Swapping side chains on a minibinder for an XRE family regulator

The target is an XRE family transcriptional regulator from Gammaproteobacteria, possibly a single domain of it.

Target sequence: MEFGDHIRRLRQKRYRVNRRYSIKRVAERIGLDPTDLDRIERNDMPPPEEEVIARLARDLGEDLDVLLALAGEMASDVRQTITRRPILFSELIRGLGDLPDKKLTLLVRKVRNSSV

Starting binder: SKLEKEEAKLEKKIAKVMAKSDKLQNAMGKVTKKYNKLIAAAEEEGDEELAAKLQAELDAAKEVYNGFGGVLFKIQYELQNQLEAVEEKIAAAQ

Predicted starting complex, target first:
């Protein structure tokens, strides 16, 4: 699913019950030109910078990591964690990439419940 | 009231333009999905020439889609401005 499609869907869902979620009003709140937000929503422009994506996430009530993943980006703290040990994390991610979603979910829960 | 009737007309027009924009974007999404599947298949077979041709066709379709999308956005933006003006008049009358 493309970034623009997701943003458009979230904004229009909110607009149905709250007119403050028009393109104009959202663009004003997040510091974008309304034309640029429309083009982003139509996938006619690339996703904006991480700071703008963060304001979008807060405004639309979406998980920042979801929007960053759709933008092909990674949160700065996650990137820094990986870049401190790049070979280790590269090998880990490649090993995890072949796992079924069910197994991957279980591993995430196991890691979160462990203090290592 | 006269202002509230104008407000309702503008809201209805905005909803119609948004519905047209949604249909257009959904159609483009289906086209994009079809082309991405065909491009991936061409790449898997090592047919770089076919993959490039399919990508160019998709890009051309996106350009046409975005031309229509831009027109619909301009219409919606103007209607939203008119709606805001009417709402300000309603608020001032209260």
């Amino acid at each position: 699913m493309e970034f623009g499609d997701h943003i458009r869907r979230l904004r229009q869902k909110r607009y149905r019950v709250n007119r403050r979620y028009s393109i104009k009003r959202v663009a004003e709140r997040i510091g974008l030109d309304p034309t640029d937000l429309d083009r982003i929503e139509r996938n006619d422009m690339p996703p904006p910078e991480e700071e703008v994506i963060a304001r979008l996430a807060r405004d639309l009530g979406e998980d920042l990591d979801v929007l960053l993943a759709l933008a092909g980006e990674m949160a700065s703290d996650v990137r820094q964690t990986i870049t401190r040990r790049p070979i280790l994390f590269s090998e880990l991610i490649r090993g995890l990439g072949d796992l079924p979603d069910k197994k991957l979910t279980l591993l995430v829960r196991k890691v979160r419940n462990s203090s290592v | 009231s006269k202002l509230e009737k104008e407000e309702a007309k503008l809201e209805k027009k905005i909803a119609k333009v948004m519905a047209k924009s949604d249909k257009l974007q959904n159609a483009m999404g289906k086209v994009t999905k079809k082309y991405n599947k065909l491009i991936a298949a061409a790449e898997e077979e090592g047919d770089e020439e076919l993959a490039a041709k399919l990508q160019a066709e998709l890009d051309a379709a996106k350009e046409v889609y975005n031309g229509f999308g831009g027109v619909l956005f301009k219409i919606q933006y103007e209607l939203q401005n008119q709606l805001e003006a009417v709402e300000e008049k309603i608020a001032a009358a209260q």

Every structure and binding outcome here is a computer prediction rather than a measurement.

The first mutant is E11R/K62E/N66D/E84Q. In the starting binder, our initial incumbent, Glu11 forms a salt bridge with target Arg19, and Glu84 with target Lys24 and Arg25. Asn66 hydrogen-bonds to target Arg42 and Asp44, while Lys62 has no stable partner. The predicted binding is far worse than the incumbent's. The model cannot place this mutant reliably, perhaps because Arg11 and Asp66 would each face a like charge.

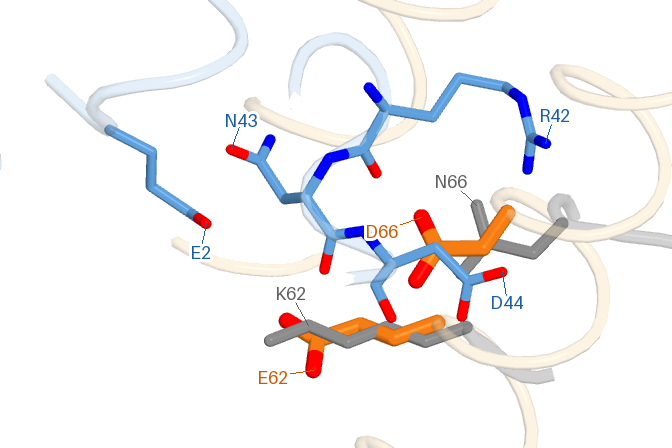
Binder swaps N66D/K62E overlaid on the incumbent's pose near target Arg42 and Asp44, with old side chains gray, new ones orange and target residues blue. The close-ups each come from a single predicted structure, whose polar contacts are dashed; only those that persist from model to model count as bonds in the text.

E7K/S21V/N66Y/G69A changes Asn66 along with Glu7, which also pairs with target Arg19. Ser21 and Gly69 only graze target Arg8 and Arg42, respectively. On this prediction, binding would be much weaker. No trustworthy pose emerges; charge reversal and crowding are both plausible causes.

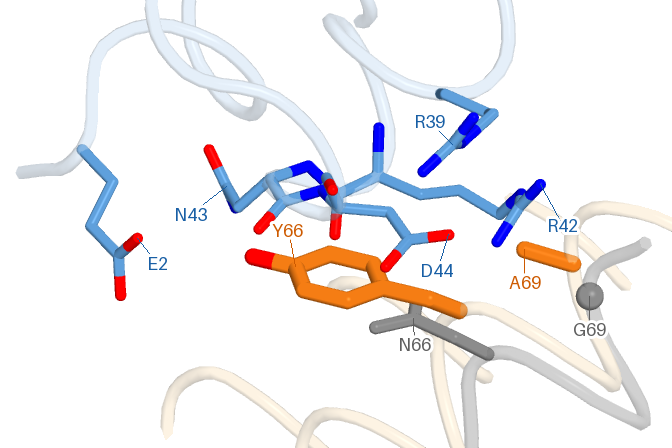
Binder swaps N66Y/G69A overlaid on the incumbent's pose near target Arg42 and Asp44.

E11V/D22R replaces two acids on the binder's first helix: Glu11, paired with target Arg19, and Asp22, hydrogen-bonded to target Gln12. Predicted affinity declines steeply, and the placement is uncertain. Valine cannot form a salt bridge, and Arg22 may be repelled by nearby target arginines.

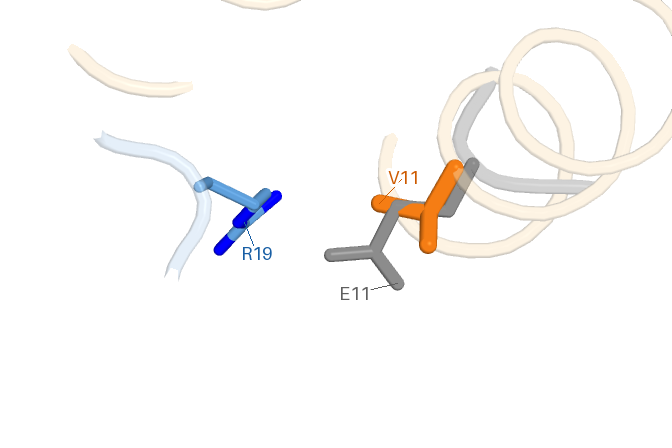
Binder swap E11V overlaid on the incumbent's pose beside target Arg19.

E11R/Y77D alters the partner of target Arg19 together with Tyr77, which rests against target Lys24 and Pro34. The modelled complex seems far more loosely bound, with no dependable pose. Aspartate offers little of a ring's packing surface, although the reversed charge at binder position 11 could equally be responsible.

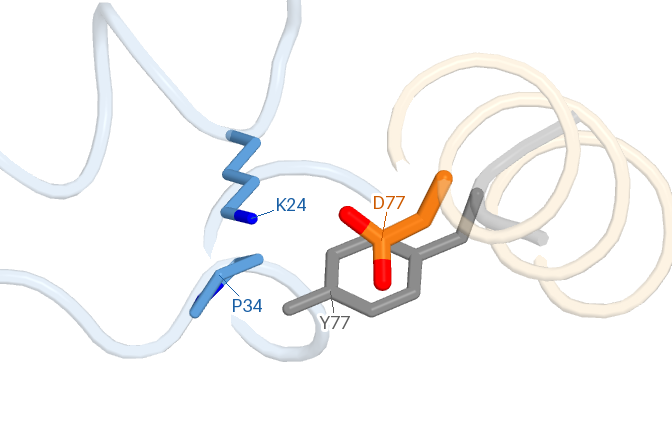
Binder swap Y77D overlaid on the incumbent's pose near target Lys24 and Pro34.

G70F/E84D enlarges Gly70, which brushes target Arg42, and shortens Glu84, the partner of target Lys24 and Arg25. If these swaps are made, the binder is expected to bind about equally well, so the incumbent stays. Asp84 keeps only the bridge to Arg25, and Phe70 skims target Thr35, Asp38 and Arg42. Binder Asp22 trades target Gln12 for a salt bridge with Arg16. Gains and losses may roughly cancel.

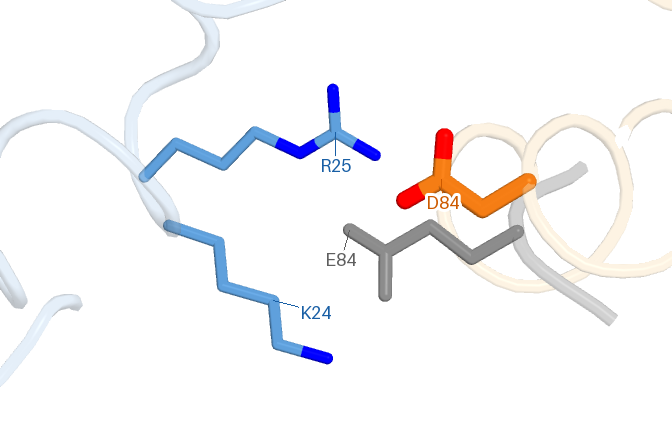
Binder swap E84D beside target Lys24 and Arg25.

D22E/N66H changes two hydrogen-bonding residues: Asp22, facing target Gln12, and Asn66, facing target Arg42 and Asp44. Against the incumbent, the prediction is worse. Glu22 loses its bond and just reaches target Arg16. His66 retains a bond to Arg42 but merely leans on Asp44. The larger side chains probably suit the local hydrogen-bond geometry less well.

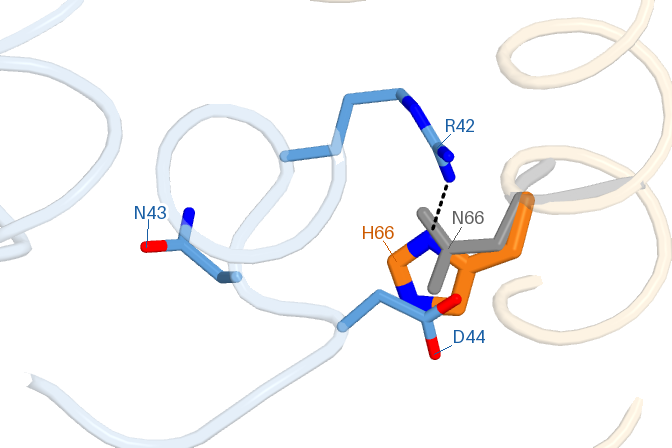
Binder swap N66H near target Arg42, Asn43 and Asp44.

K62R/Q80N exchanges Lys62, which has no regular contact, and Gln80, which hydrogen-bonds to target Tyr15. By this prediction, the pair would weaken binding greatly. The pose is unreliable, leaving no contacts to explain why such conservative swaps cost so much.

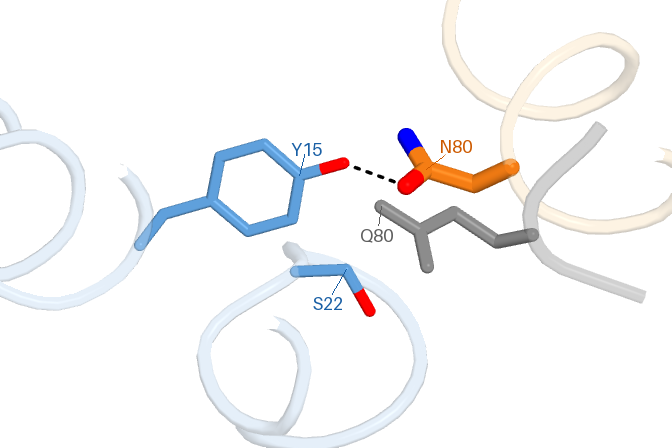
Binder swap Q80N near target Tyr15 and Ser22.

D22S/N81W replaces Asp22, bonded to target Gln12, and Asn81, bonded to target Lys24. Computed affinity falls well below the incumbent's, and the model settles on no clear arrangement. Serine may be too short for its partner, or tryptophan too bulky for a polar site.

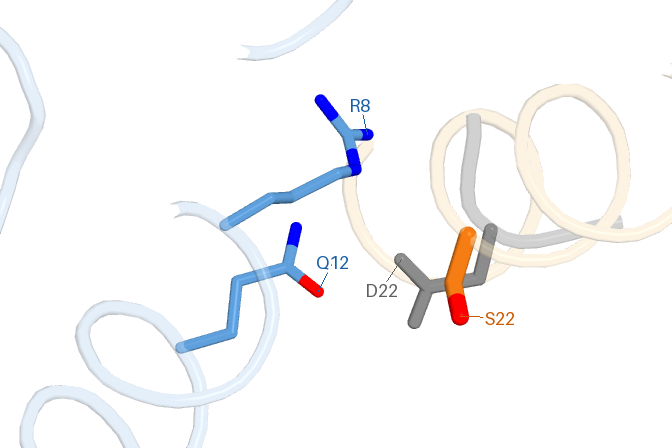
Binder swap D22S overlaid on the incumbent's pose near target Arg8 and Gln12.

E11Q/G69D/Y77I/L83E spans both binder helices. Glu11 pairs with target Arg19, which Leu83 grazes; Gly69 lies near target Arg42; and Tyr77 covers target Lys24 and Pro34. The complex looks much looser in the prediction, and its geometry is doubtful. Losing a salt bridge and a ring could both matter, but the four swaps cannot be separated.

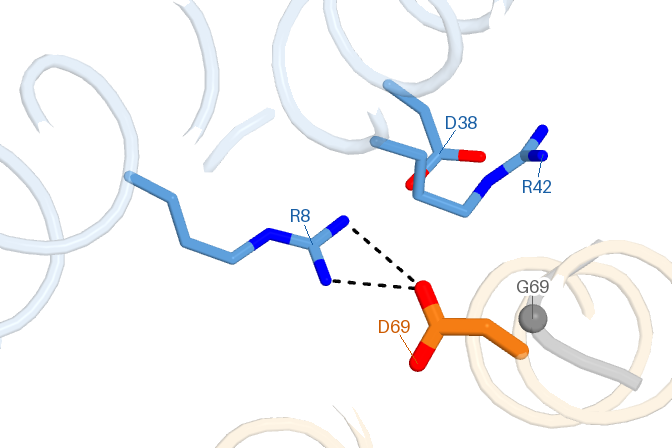
Binder swap G69D near target Arg8, Asp38 and Arg42.

F73I/N81F changes Phe73, which nestles among target Ile23, Pro34, Thr35 and Asp38, and Asn81, the hydrogen-bond partner of target Lys24. With both swaps, the binder is expected to bind far worse. No credible pose results. Isoleucine may fill the patch less well than a flat ring, and Phe81 has no side-chain group to accept the lysine's bond.

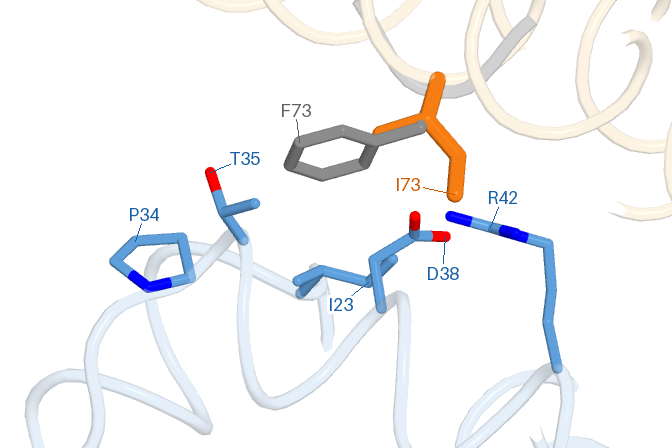
Binder swap F73I overlaid on the incumbent's pose near target Ile23, Pro34, Thr35 and Asp38.

K62H/N66W replaces the unengaged Lys62 and Asn66, bonded to target Arg42 and Asp44. The computed outcome is worse than the incumbent's. His62 remains unengaged. Trp66 lies against target Asn43 and Asp44 and keeps the backbone bond to Arg42, but the side-chain bonds vanish, as does binder Ile14's contact with target Tyr15. Bulk seems a poor substitute for asparagine's polar bonds.

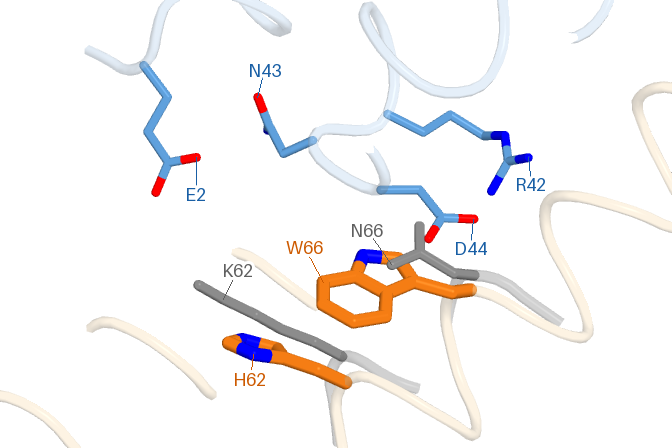
Binder swaps N66W/K62H near target Arg42, Asn43 and Asp44.

E7P/E11D/F73S/E84D alters both glutamates paired with target Arg19, the ring beside target Ile23 and Pro34, and the acid facing target Lys24 and Arg25. On this prediction, binding would be far weaker, with the pose unresolved. E84D was tolerated alongside G70F, so suspicion falls on the helix-disrupting proline, the shorter Asp11 and the lost ring.

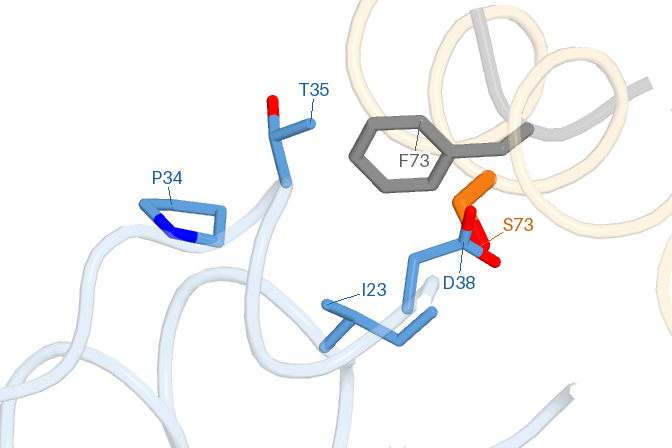
Binder swap F73S overlaid on the incumbent's pose near target Ile23, Pro34, Thr35 and Asp38.

D59E/Q80D changes Asp59, which has no lasting target contact, and Gln80, bonded to target Tyr15. Predicted affinity improves, and this mutant becomes the incumbent. Glu59 stays unengaged, while Asp80 both hydrogen-bonds to Tyr15 and presses against it. Binder Met18 and Asp22 gain contacts with target Arg16, although Glu7 lets go of target Arg19 and Asp22 of target Gln12. A charged acceptor may suit the tyrosine hydroxyl, which would fit the poorer result with Asn80, but neither swap was tested alone.

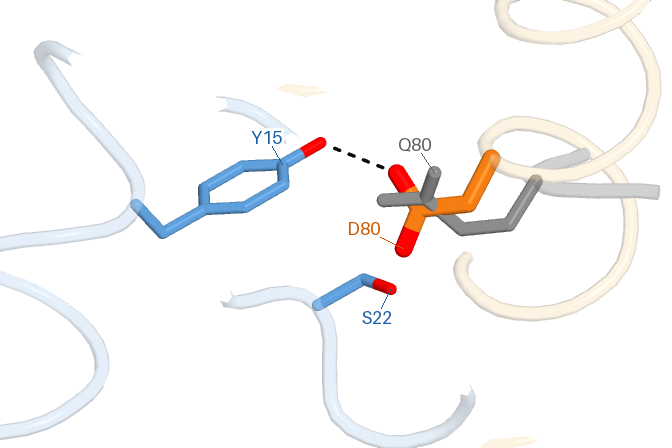
Binder swap Q80D near target Tyr15 and Ser22.

D22A/F73L/E84H/E87F starts from this new incumbent, where Asp22 bridges to target Arg8 and Arg16, and Glu84 to target Lys24. Phe73 still sits by target Ile23 and Pro34, and Glu87 skims target Arg19. The modelled complex seems much less tightly bound and has no reliable geometry. Removing three acids and a ring probably sacrifices both charge pairing and fit.

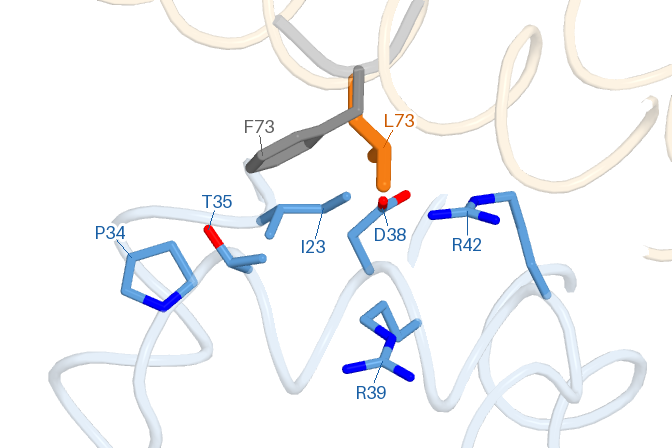
Binder swap F73L overlaid on the incumbent's pose near target Ile23, Pro34, Thr35 and Asp38.

G69A/E84R adds a methyl group at Gly69, close to target Asp38 and Arg42, and reverses the charge paired with target Lys24. With these swaps, the binder is predicted to bind much worse, and its position is uncertain. Arg84 would face two basic target residues, and even alanine might crowd the glycine's site.

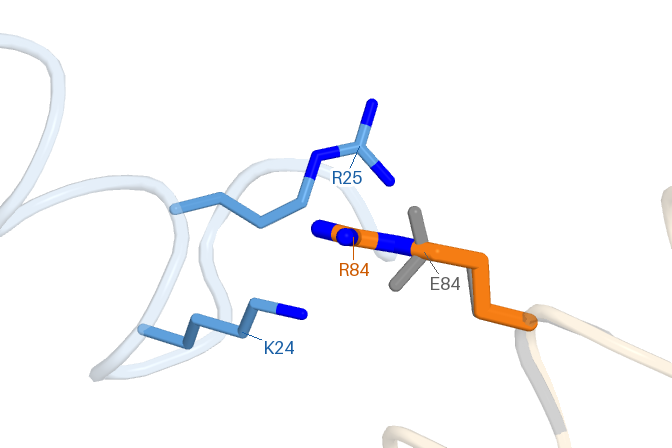
Binder swap E84R overlaid on the incumbent's pose near target Lys24 and Arg25.

I14L/G69D changes Ile14, which leans on target Tyr15, and again Gly69, beside target Asp38 and Arg42. Relative to the incumbent, the prediction is far worse. Leu14 keeps the tyrosine contact. Asp69 gains a salt bridge with target Arg8 but sits near the like-charged Asp38, and binder Asp22 loses both its bridges. One new ion pair apparently cannot repay the disturbance around it.

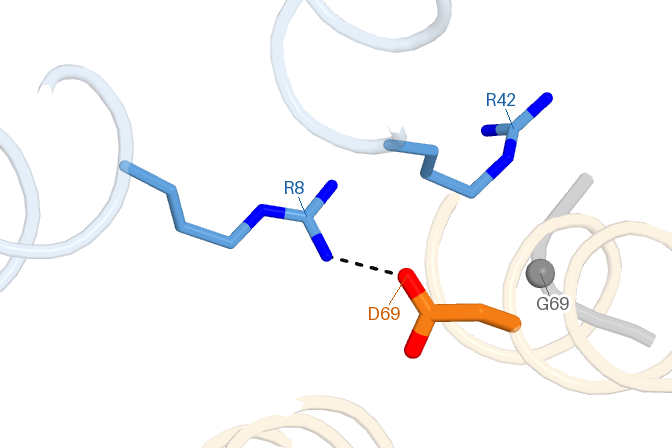
Binder swap G69D near target Arg8 and Arg42.

D22N/E57Q/F68K/A93L neutralizes Asp22, the partner of target Arg8 and Arg16, and replaces three residues with no consistent target contact. On this prediction, binding would be stronger, and the mutant becomes the incumbent. Asn22 hydrogen-bonds to target Gln12 instead, and the other three remain unengaged. Binder Gln25 stops resting against target Arg8, and Asn66 loses its backbone bond to target Arg42. These contacts do not explain the gain, and the other three swaps may contribute indirectly.

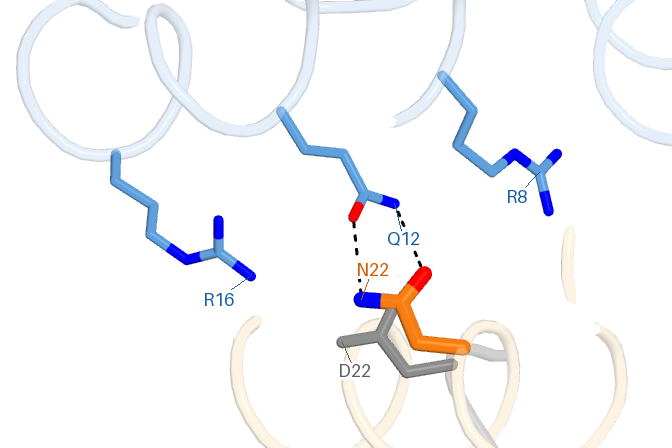
Binder swap D22N near target Arg8, Gln12 and Arg16.

This incumbent is the best design overall. It carries D22N/E57Q/D59E/F68K/Q80D/A93L, has a confidently modelled interface, and is predicted to bind far better than the start.

Final binder: SKLEKEEAKLEKKIAKVMAKSNKLQNAMGKVTKKYNKLIAAAEEEGDEELAAKLQAQLEAAKEVYNGKGGVLFKIQYELDNQLEAVEEKIAALQ

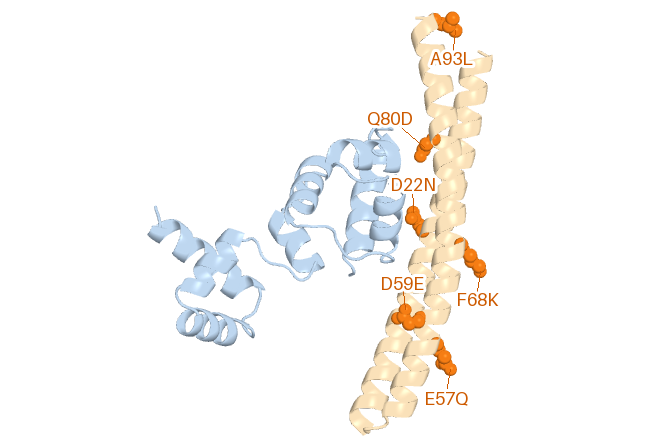
The final complex, with the target pale blue, the binder pale orange and side chains that differ from the start as orange spheres.

Because every mutant combined swaps, the lessons for single positions are inferences. The predictions favor binder acids facing the target's basic residues: Glu11 for Arg19, and Glu84, or perhaps aspartate, for Lys24 and Arg25. They favor the binder's Phe73 and Tyr77 rings around target Pro34, with nonpolar Ile14 and Met18 against target Tyr15, and Asp80 accepting its hydrogen bond.

Elsewhere, they favor compact polar side chains on the binder: asparagine or aspartate at 22 near target Gln12, Asn66 for target Arg42 and Asp44, and Asn81 for target Lys24. Binder Gln25, bonded to target Asp5, Arg8 and Glu41, and Tyr65, against target Arg42, also support the modelled interface but were never varied. The predictions argue against positive charge at binder positions 11, 22 and 84, losing the rings at 73 and 77, bulky aromatics at 66 and 81, and replacing Gly69 with alanine or aspartate.